Nanobody design against Immunity protein 70

The target was Immunity protein 70 from Actinomycetes, and the site was a largely helical surface that includes a short acidic loop. Every structure and binding outcome described here came from computational prediction, and none was measured.

Target sequence: MSGGREQTVEEALDELRSEFGADDGSFLLQLRIDLTWDRAAFARLAAAMRVVCERYDRREAPDRWLVEGFRSIPSWVAGHTAHPSFPRPEPESYYVASLDRLRDLAACFLHGIK

Starting nanobody (VHH) sequence: QVQLQESGGGLVQAGGSLRLSCTTSGFTFGVYSISWFRQAPGEEREFVGAIQVLLGITDYADSVKGRFTISRDNAKNTFYLQMNSLKTEDTAVYYCAKRRPGGYFDRAEDYAYWGQGTQVTVSS

The predicted pose of the binder on its target:
């Protein structure tokens, strides 16, 4: 069997702690400091967000950092990369779809939060 | 090379206010998140609060929520801990610290860089 093991919720939370903490190598920090859209880092971020939105045990109230991270990241990425001088990734359809994906993932997670 | 330095500690009466500073230097990409911890004699270091300034994330221990506020200056090399309505239970050495990538925000063992600390003493 050659299929990869799916990321666990705890592995996804570990990735989101790094991302929402703006650690070195995070997608967020590369956008801010390097003005670089790292597609591999984006893919890791989006994958971790998906695992959490689909599999987080909502019987536990999520920590504030997690809720705030999901709420804030779509608008921050859109706003930061909207500047005319930012070198947005090509093709434009990839860029637009990526912003839509962040918004959808945030909505997915936040829907289950009271 | 990489350094965190606290300042602003001192003696203050209960009910008073004090502002601590954490100056950062030597970080290649700057510092966009910091946490404050404190340690009373004979006790383990206790999480006080954290800030991440890009997304605007803040978190505070329940014991200080509503009384303490973390912020960053416009020069982006100094963080502040504003402490209001101080109680004698707030007496401790206060540290600023920078989290290891992927570490928990409230676990001292997940912090890679620490300042030397500044003493806060709250008298009744």
């Amino acid at each position: 069997m050659s299929g990869g093991r799916e990321q666990t919720v705890e592995e996804a939370l570990d990735e989101l702690r790094s991302e929402f903490g703006a650690d070195d190598g995070s997608f967020l920090l590369q956008l801010r400091i390097d003005l670089t859209w790292d597609r591999a880092a984006f893919a890791r971020l989006a994958a971790a967000m998906r695992v959490v939105c689909e599999r987080y045990d909502r019987r536990e109230a999520p920590d504030r950092w997690l809720v705030e991270g999901f709420r804030s990241i779509p608008s921050w990425v859109a706003g930061h990369t909207a500047h005319p001088s930012f070198p947005r990734p090509e093709p434009e359809s990839y860029y637009v779809a990526s912003l839509d994906r962040l918004r959808d993932l945030a909505a997915c997670f936040l829907h289950g939060i009271k | 090379q990489v350094q965190l330095q606290e300042s602003g500690g001192g003696l203050v009466q209960a009910g008073g206010s004090l502002r601590l500073s954490c100056t950062t230097s030597g970080f290649t990409f700057g510092v966009y998140s910091i946490s404050w911890f404190r340690q009373a004699p004979g006790e383990e270091r206790e999480f006080v609060g954290a800030i991440q300034v890009l997304l605007g994330i803040t978190d505070y221990a329940d014991s200080v929520k509503g009384r303490f506020t973390i912020s960053r200056d416009n020069a982006k090399n100094t963080f502040y801990l504003q402490m209001n309505s101080l109680k004698t239970e707030d007496t401790a050495v206060y540290y600023c610290a920078k989290r290891r990538p992927g570490g928990y925000f409230d676990r001292a063992e997940d912090y890679a860089y620490w300042g030397q600390g500044t003493q806060v003493t709250v008298s009744s």

Residues are numbered sequentially along each chain, without an antibody scheme. On the target, Phe20, Leu28, Trp65, Ile73 and Trp76 formed a hydrophobic patch, with Leu29 and Ile33 nearby and charges supplied by residues such as Glu10, Arg17 and Asp23. The starting nanobody covered the patch with its CDR2 loop, met target Leu29 and Ile33 with CDR1, and reached those charged residues with CDR3. It served as the first lead, and each variant was made from the current lead and compared with it.

Pro101Gly replaced a CDR3 proline that rested against target Asp23. Predicted binding was weaker. The glycine only grazed Asp23 and the pose shifted: binder Gly103 gained a backbone hydrogen bond to target Gly21, but binder Tyr32, Gln52 and Ile57 each lost some packing. Glycine has no side chain and frees the backbone, so the loop probably lost both contact and stiffness.

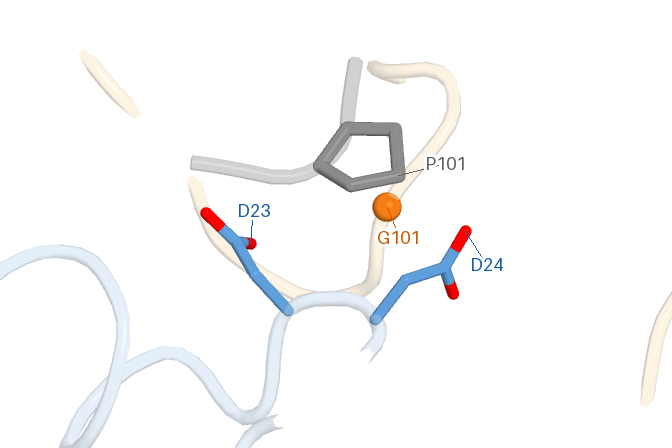
Pro101Gly near target Asp23 and Asp24, with the old binder laid onto the new pose, the old side chain in gray, the new residue in orange and target residues in blue. Each close-up shows one of several predicted models, with close polar atoms joined by dashes; a bond that most other predictions lack is treated as absent in the text.

Tyr104Leu changed a CDR3 tyrosine that hydrogen-bonded to target Glu10 and lay against target Arg17. The calculation disfavored it. Leucine kept the contact with Arg17 but had no hydroxyl to offer Glu10, and the missing bond was the likely cost.

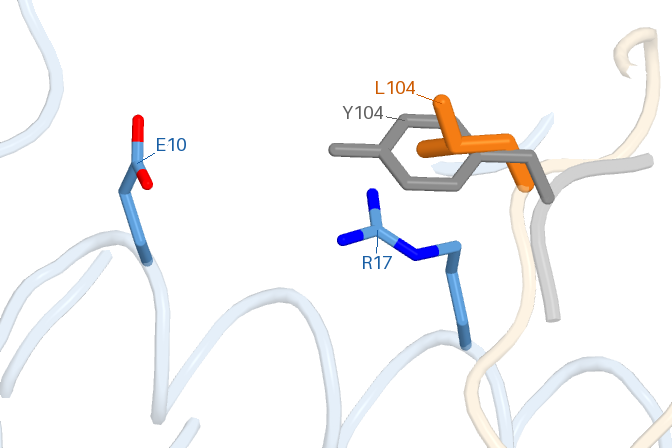
Tyr104Leu with target Glu10 and Arg17.

Pro101Ala returned to the binder proline beside target Asp23. The predicted effect was neutral, and proline was retained. Alanine stayed against Asp23 where glycine had not, which suggests that a small side chain, or the backbone restraint that comes with one, was enough and the proline ring was dispensable.

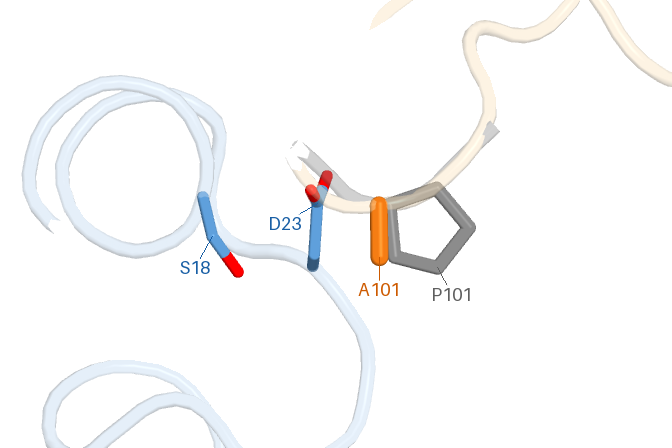
Pro101Ala with target Ser18 and Asp23.

Ile57Asn altered a CDR2 isoleucine seated among target Phe20, Trp65, Glu68 and Gly69. It was predicted to destabilize the complex severely. The nanobody could no longer be placed reliably, so no new contacts could be assigned. Asparagine is close to isoleucine in size, but its amide needs hydrogen-bond partners and was probably a poor match for this partly aromatic surface.

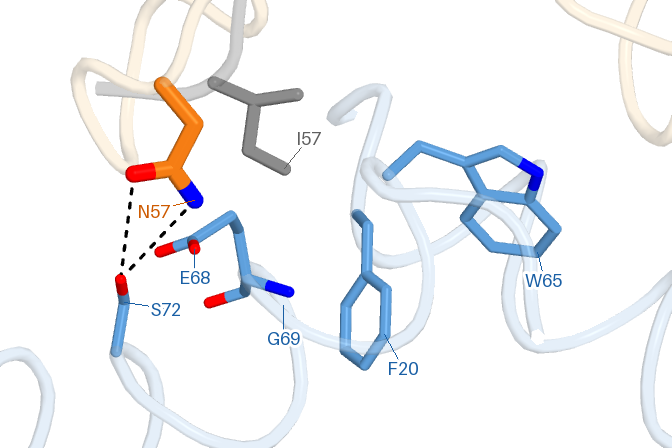
Ile57Asn with target Phe20, Trp65, Glu68, Gly69 and Ser72.

Gln52Arg replaced a CDR2 glutamine that hydrogen-bonded to the backbone of target Phe20 and ran along Phe20, Gly21 and Ala22. Predicted binding was far weaker, and no dependable pose emerged. A longer, charged side chain may have been hard to accommodate at the edge of the hydrophobic patch, though there were no contacts to confirm this.

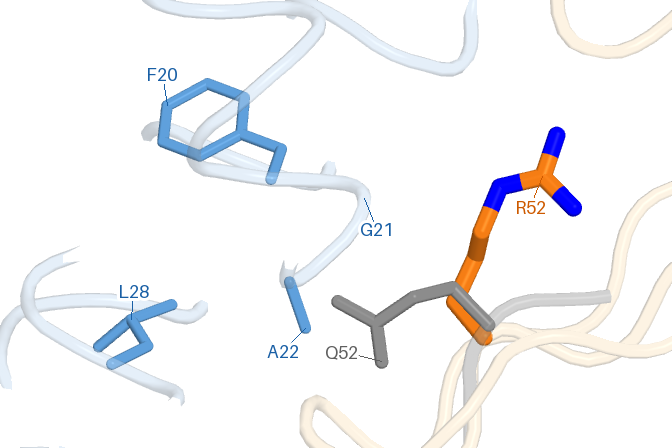
Gln52Arg with target Phe20, Gly21, Ala22 and Leu28.

Tyr32Phe removed the hydroxyl from a CDR1 tyrosine that leaned on target Leu29 and Ile33. Predicted binding was essentially unchanged, and the tyrosine stayed. Phenylalanine met the same residues, so the ring appeared to supply what these aliphatic side chains needed.

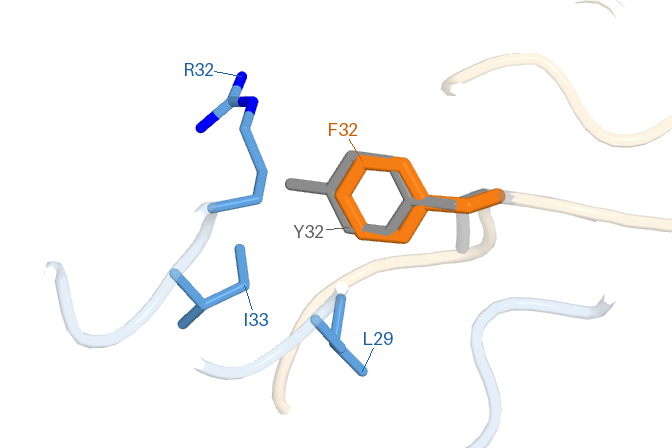
Tyr32Phe with target Leu29, Arg32 and Ile33.

Gln52Gly removed the binder side chain that bonded to the backbone of target Phe20 and covered the stretch from there to Ala22. The predicted effect was negative. Glycine kept only a faint contact with target Gly21. Binder Leu54 picked up target Ala22, while binder Phe105 lost its contact with Gly21. Leaving the space beside Phe20 unfilled was a plausible cause.

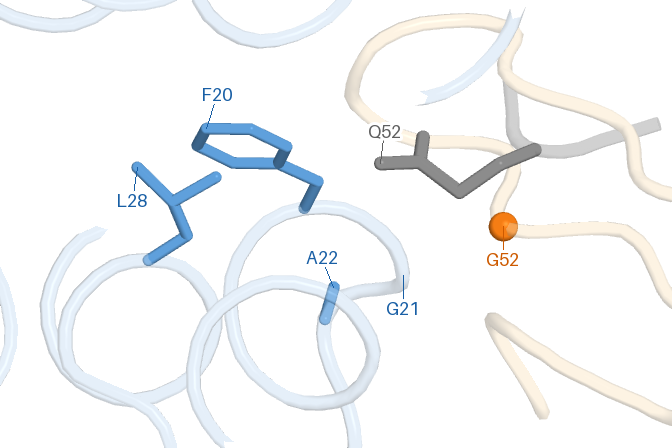
Gln52Gly with target Phe20, Gly21, Ala22 and Leu28.

Ala112Asp put a negative charge at a CDR3 position that had no consistent contact with the target. The calculation favored it, and this variant became the current lead. The aspartate made no lasting contact either, so the interface contacts did not explain the gain.

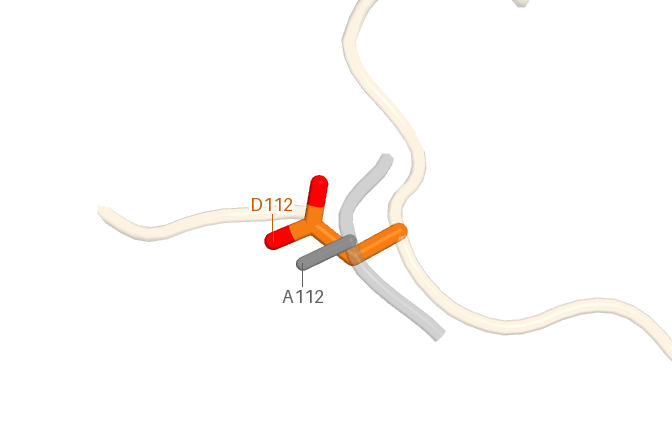
Ala112Asp, with no target residue close enough to be drawn.

Phe105Tyr added a hydroxyl to a CDR3 ring that sat against target Arg17, Gly21 and Trp65. The predicted effect was strongly negative. Tyrosine kept only the Trp65 contact, and the backbone of binder Thr58 lost its hydrogen bond to target Arg64. There may have been neither room nor a partner for the hydroxyl, forcing the ring out of its seat. Unlike binder position 32, this position distinguished sharply between the two aromatics.

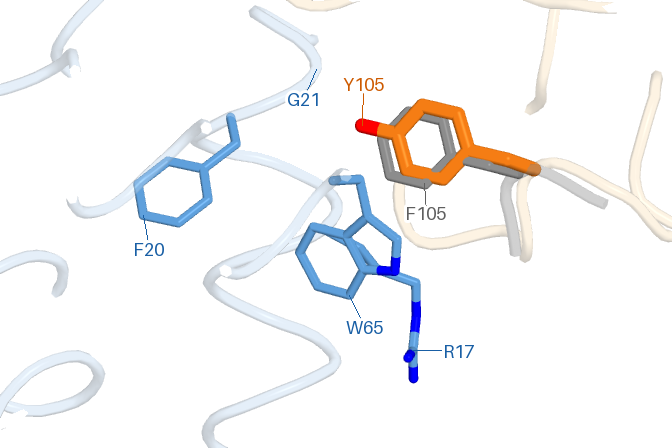
Phe105Tyr with target Arg17, Phe20, Gly21 and Trp65.

Phe29Ser exchanged a CDR1 phenylalanine that, in the current lead, only brushed target Asp24 and Ile33. Predicted binding was stronger, and the mutation was carried forward with Ala112Asp. Serine made glancing contacts with target Asp24, Leu29 and Ile33. A small polar residue probably suited this spot beside an aspartate better than a large ring with little to rest on.

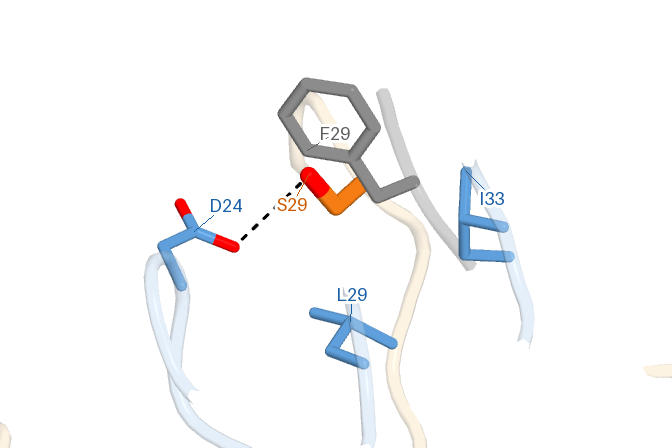
Phe29Ser with target Asp24, Leu29 and Ile33.

Ile34Leu swapped isomers at a CDR1 position with no persistent target contact. The calculation showed no real preference, and isoleucine was kept. Leucine also stayed clear of the target. Binder Ser33 gained a hydrogen bond to the backbone of target Gly21 and binder Asp59 lost contact with target Arg64, changes that may have been minor or may have offset each other.

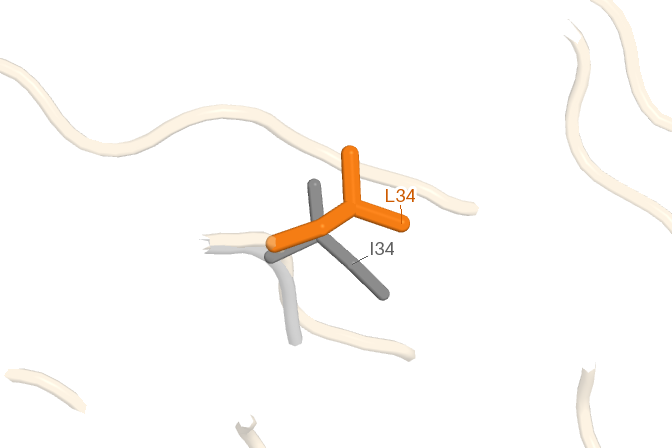
Ile34Leu, with no target residue near enough to show.

Gln52Leu placed a nonpolar residue where the binder's glutamine touched target Phe20, Gly21 and Ala22 and bonded to the Phe20 backbone. It was predicted to stabilize the complex, and the current lead became Phe29Ser + Gln52Leu + Ala112Asp. Leucine gave up the hydrogen bond and lay against Phe20 alone. Around it, binder Tyr32 and Leu54 gained contact with target Ala22, and Leu54 also reached target Leu29, while binder Leu55 lost target Ile73 and binder Ile57 lost target Trp65. Taken with the arginine and glycine variants, this suggested that a medium-sized, uncharged side chain against Phe20 mattered more than the hydrogen bond.

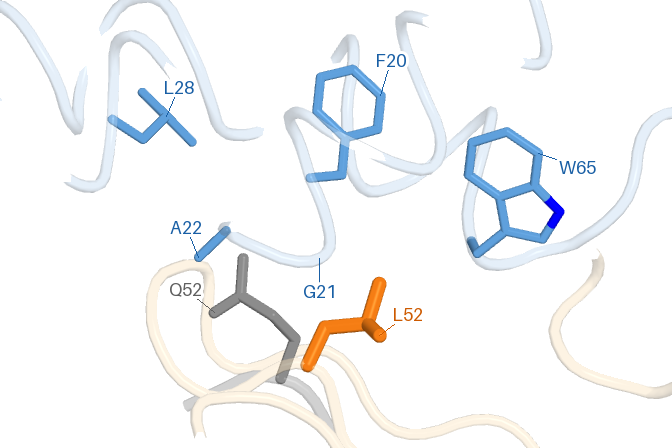
Gln52Leu with target Phe20, Gly21, Ala22, Leu28 and Trp65.

Leu54Trp enlarged a CDR2 leucine that nestled among target Ala22, Leu28, Leu29, Arg32 and Trp76, with its backbone hydrogen-bonded to Trp76. The calculation strongly disfavored the change. Tryptophan kept that bond and reached target Ile33 but lost Leu28, and binder Gly102 lost its backbone hydrogen bond to target Arg17. The indole was probably too bulky to sit where leucine had, with effects that spread to CDR3.

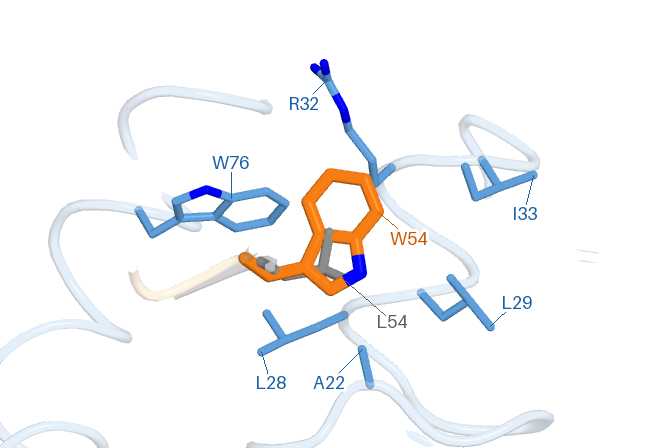
Leu54Trp with target Ala22, Leu28, Leu29, Arg32, Ile33 and Trp76.

Leu55Phe changed the neighboring CDR2 leucine, which contacted target Phe20, Leu28, Ser72 and Trp76. Predicted binding was weaker. The ring kept those partners and added target Gly69 and Ile73, but binder Leu54 lost contact with target Leu29. Touching more residues did not mean a better fit, perhaps because the larger, rigid ring displaced its neighbor.

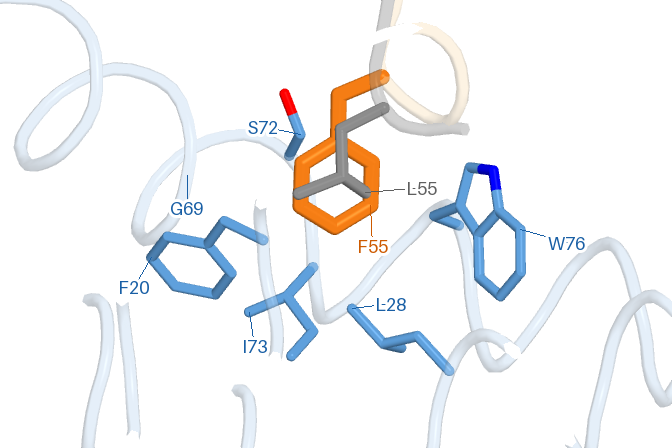
Leu55Phe with target Phe20, Leu28, Gly69, Ser72, Ile73 and Trp76.

Gly102Leu added a side chain to a CDR3 glycine whose backbone hydrogen-bonded to target Arg17 and Asp23. The mutation was predicted to destabilize the complex. Leucine reached target Asp14 and kept the bond to Asp23, but the bond to Arg17 disappeared. Binder Phe105 gained contact with target Gly21, and binder Leu54 lost its packing against target Trp76. Glycine probably let the backbone approach both charged partners, and a nonpolar contact with an aspartate was poor compensation.

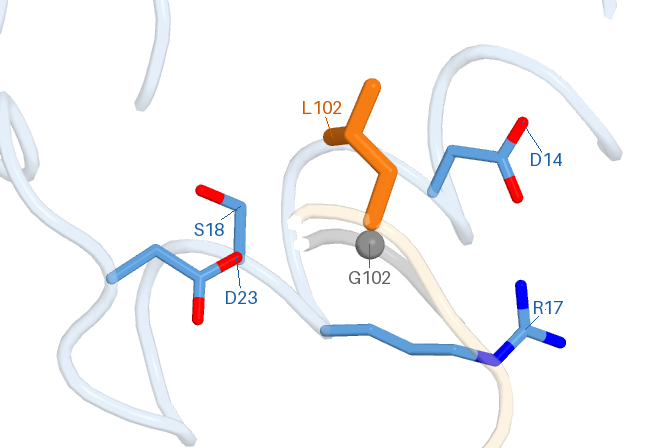
Gly102Leu with target Asp14, Arg17, Ser18 and Asp23.

Leu54Ile moved the branch point of the binder side chain surrounded by target Ala22, Leu28, Leu29, Arg32 and Trp76. Predicted binding stayed about the same, so leucine remained. Isoleucine preserved those contacts and the backbone bond to Trp76, while binder Leu55 regained target Ile73 and binder Tyr32 lost target Ala22. Set beside the tryptophan variant, this implied that size mattered more here than branching.

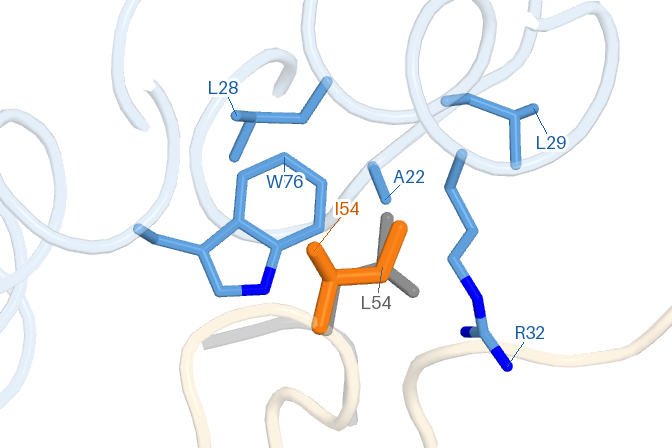
Leu54Ile with target Ala22, Leu28, Leu29, Arg32 and Trp76.

The best design overall was Phe29Ser + Gln52Leu + Ala112Asp. Its predicted binding was far stronger than that of the starting nanobody, and its interface was modelled with confidence. In that final model, binder Ser29 formed a hydrogen bond to target Asp24.

Final sequence: QVQLQESGGGLVQAGGSLRLSCTTSGFTSGVYSISWFRQAPGEEREFVGAILVLLGITDYADSVKGRFTISRDNAKNTFYLQMNSLKTEDTAVYYCAKRRPGGYFDRAEDYDYWGQGTQVTVSS

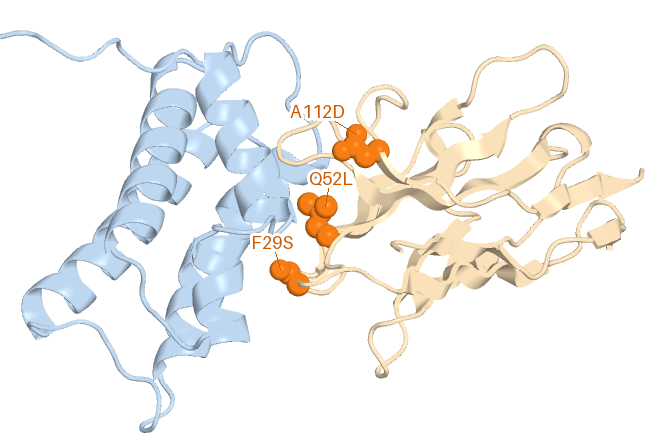
The whole final complex, with the target in pale blue, the binder in pale orange and the side chains from Phe29Ser + Gln52Leu + Ala112Asp as orange spheres.

Overall, the predictions favored a binder that covered the target's hydrophobic patch with medium-sized aliphatic side chains from CDR2: leucine at 52 and 55, leucine or isoleucine at 54, and isoleucine at 57. In CDR3 they favored Gly102 for its backbone bonds to target Arg17 and Asp23, Tyr104 facing target Glu10, Phe105 against target Arg17 and Trp65, and proline or alanine at 101. Binder Arg99 formed a salt bridge with target Asp23 in both the starting and final models, but it was never varied. In CDR1, either tyrosine or phenylalanine served at 32, and a small polar serine was preferred at 29. Aspartate was favored at binder position 112 for no evident structural reason.

The changes to avoid in the binder, according to the predictions, were bulky aromatics at 54 or 55, arginine or glycine at 52, a polar amide at 57, glycine at 101, a large side chain at 102, leucine in place of the hydrogen-bonding tyrosine at 104, and an added hydroxyl at 105.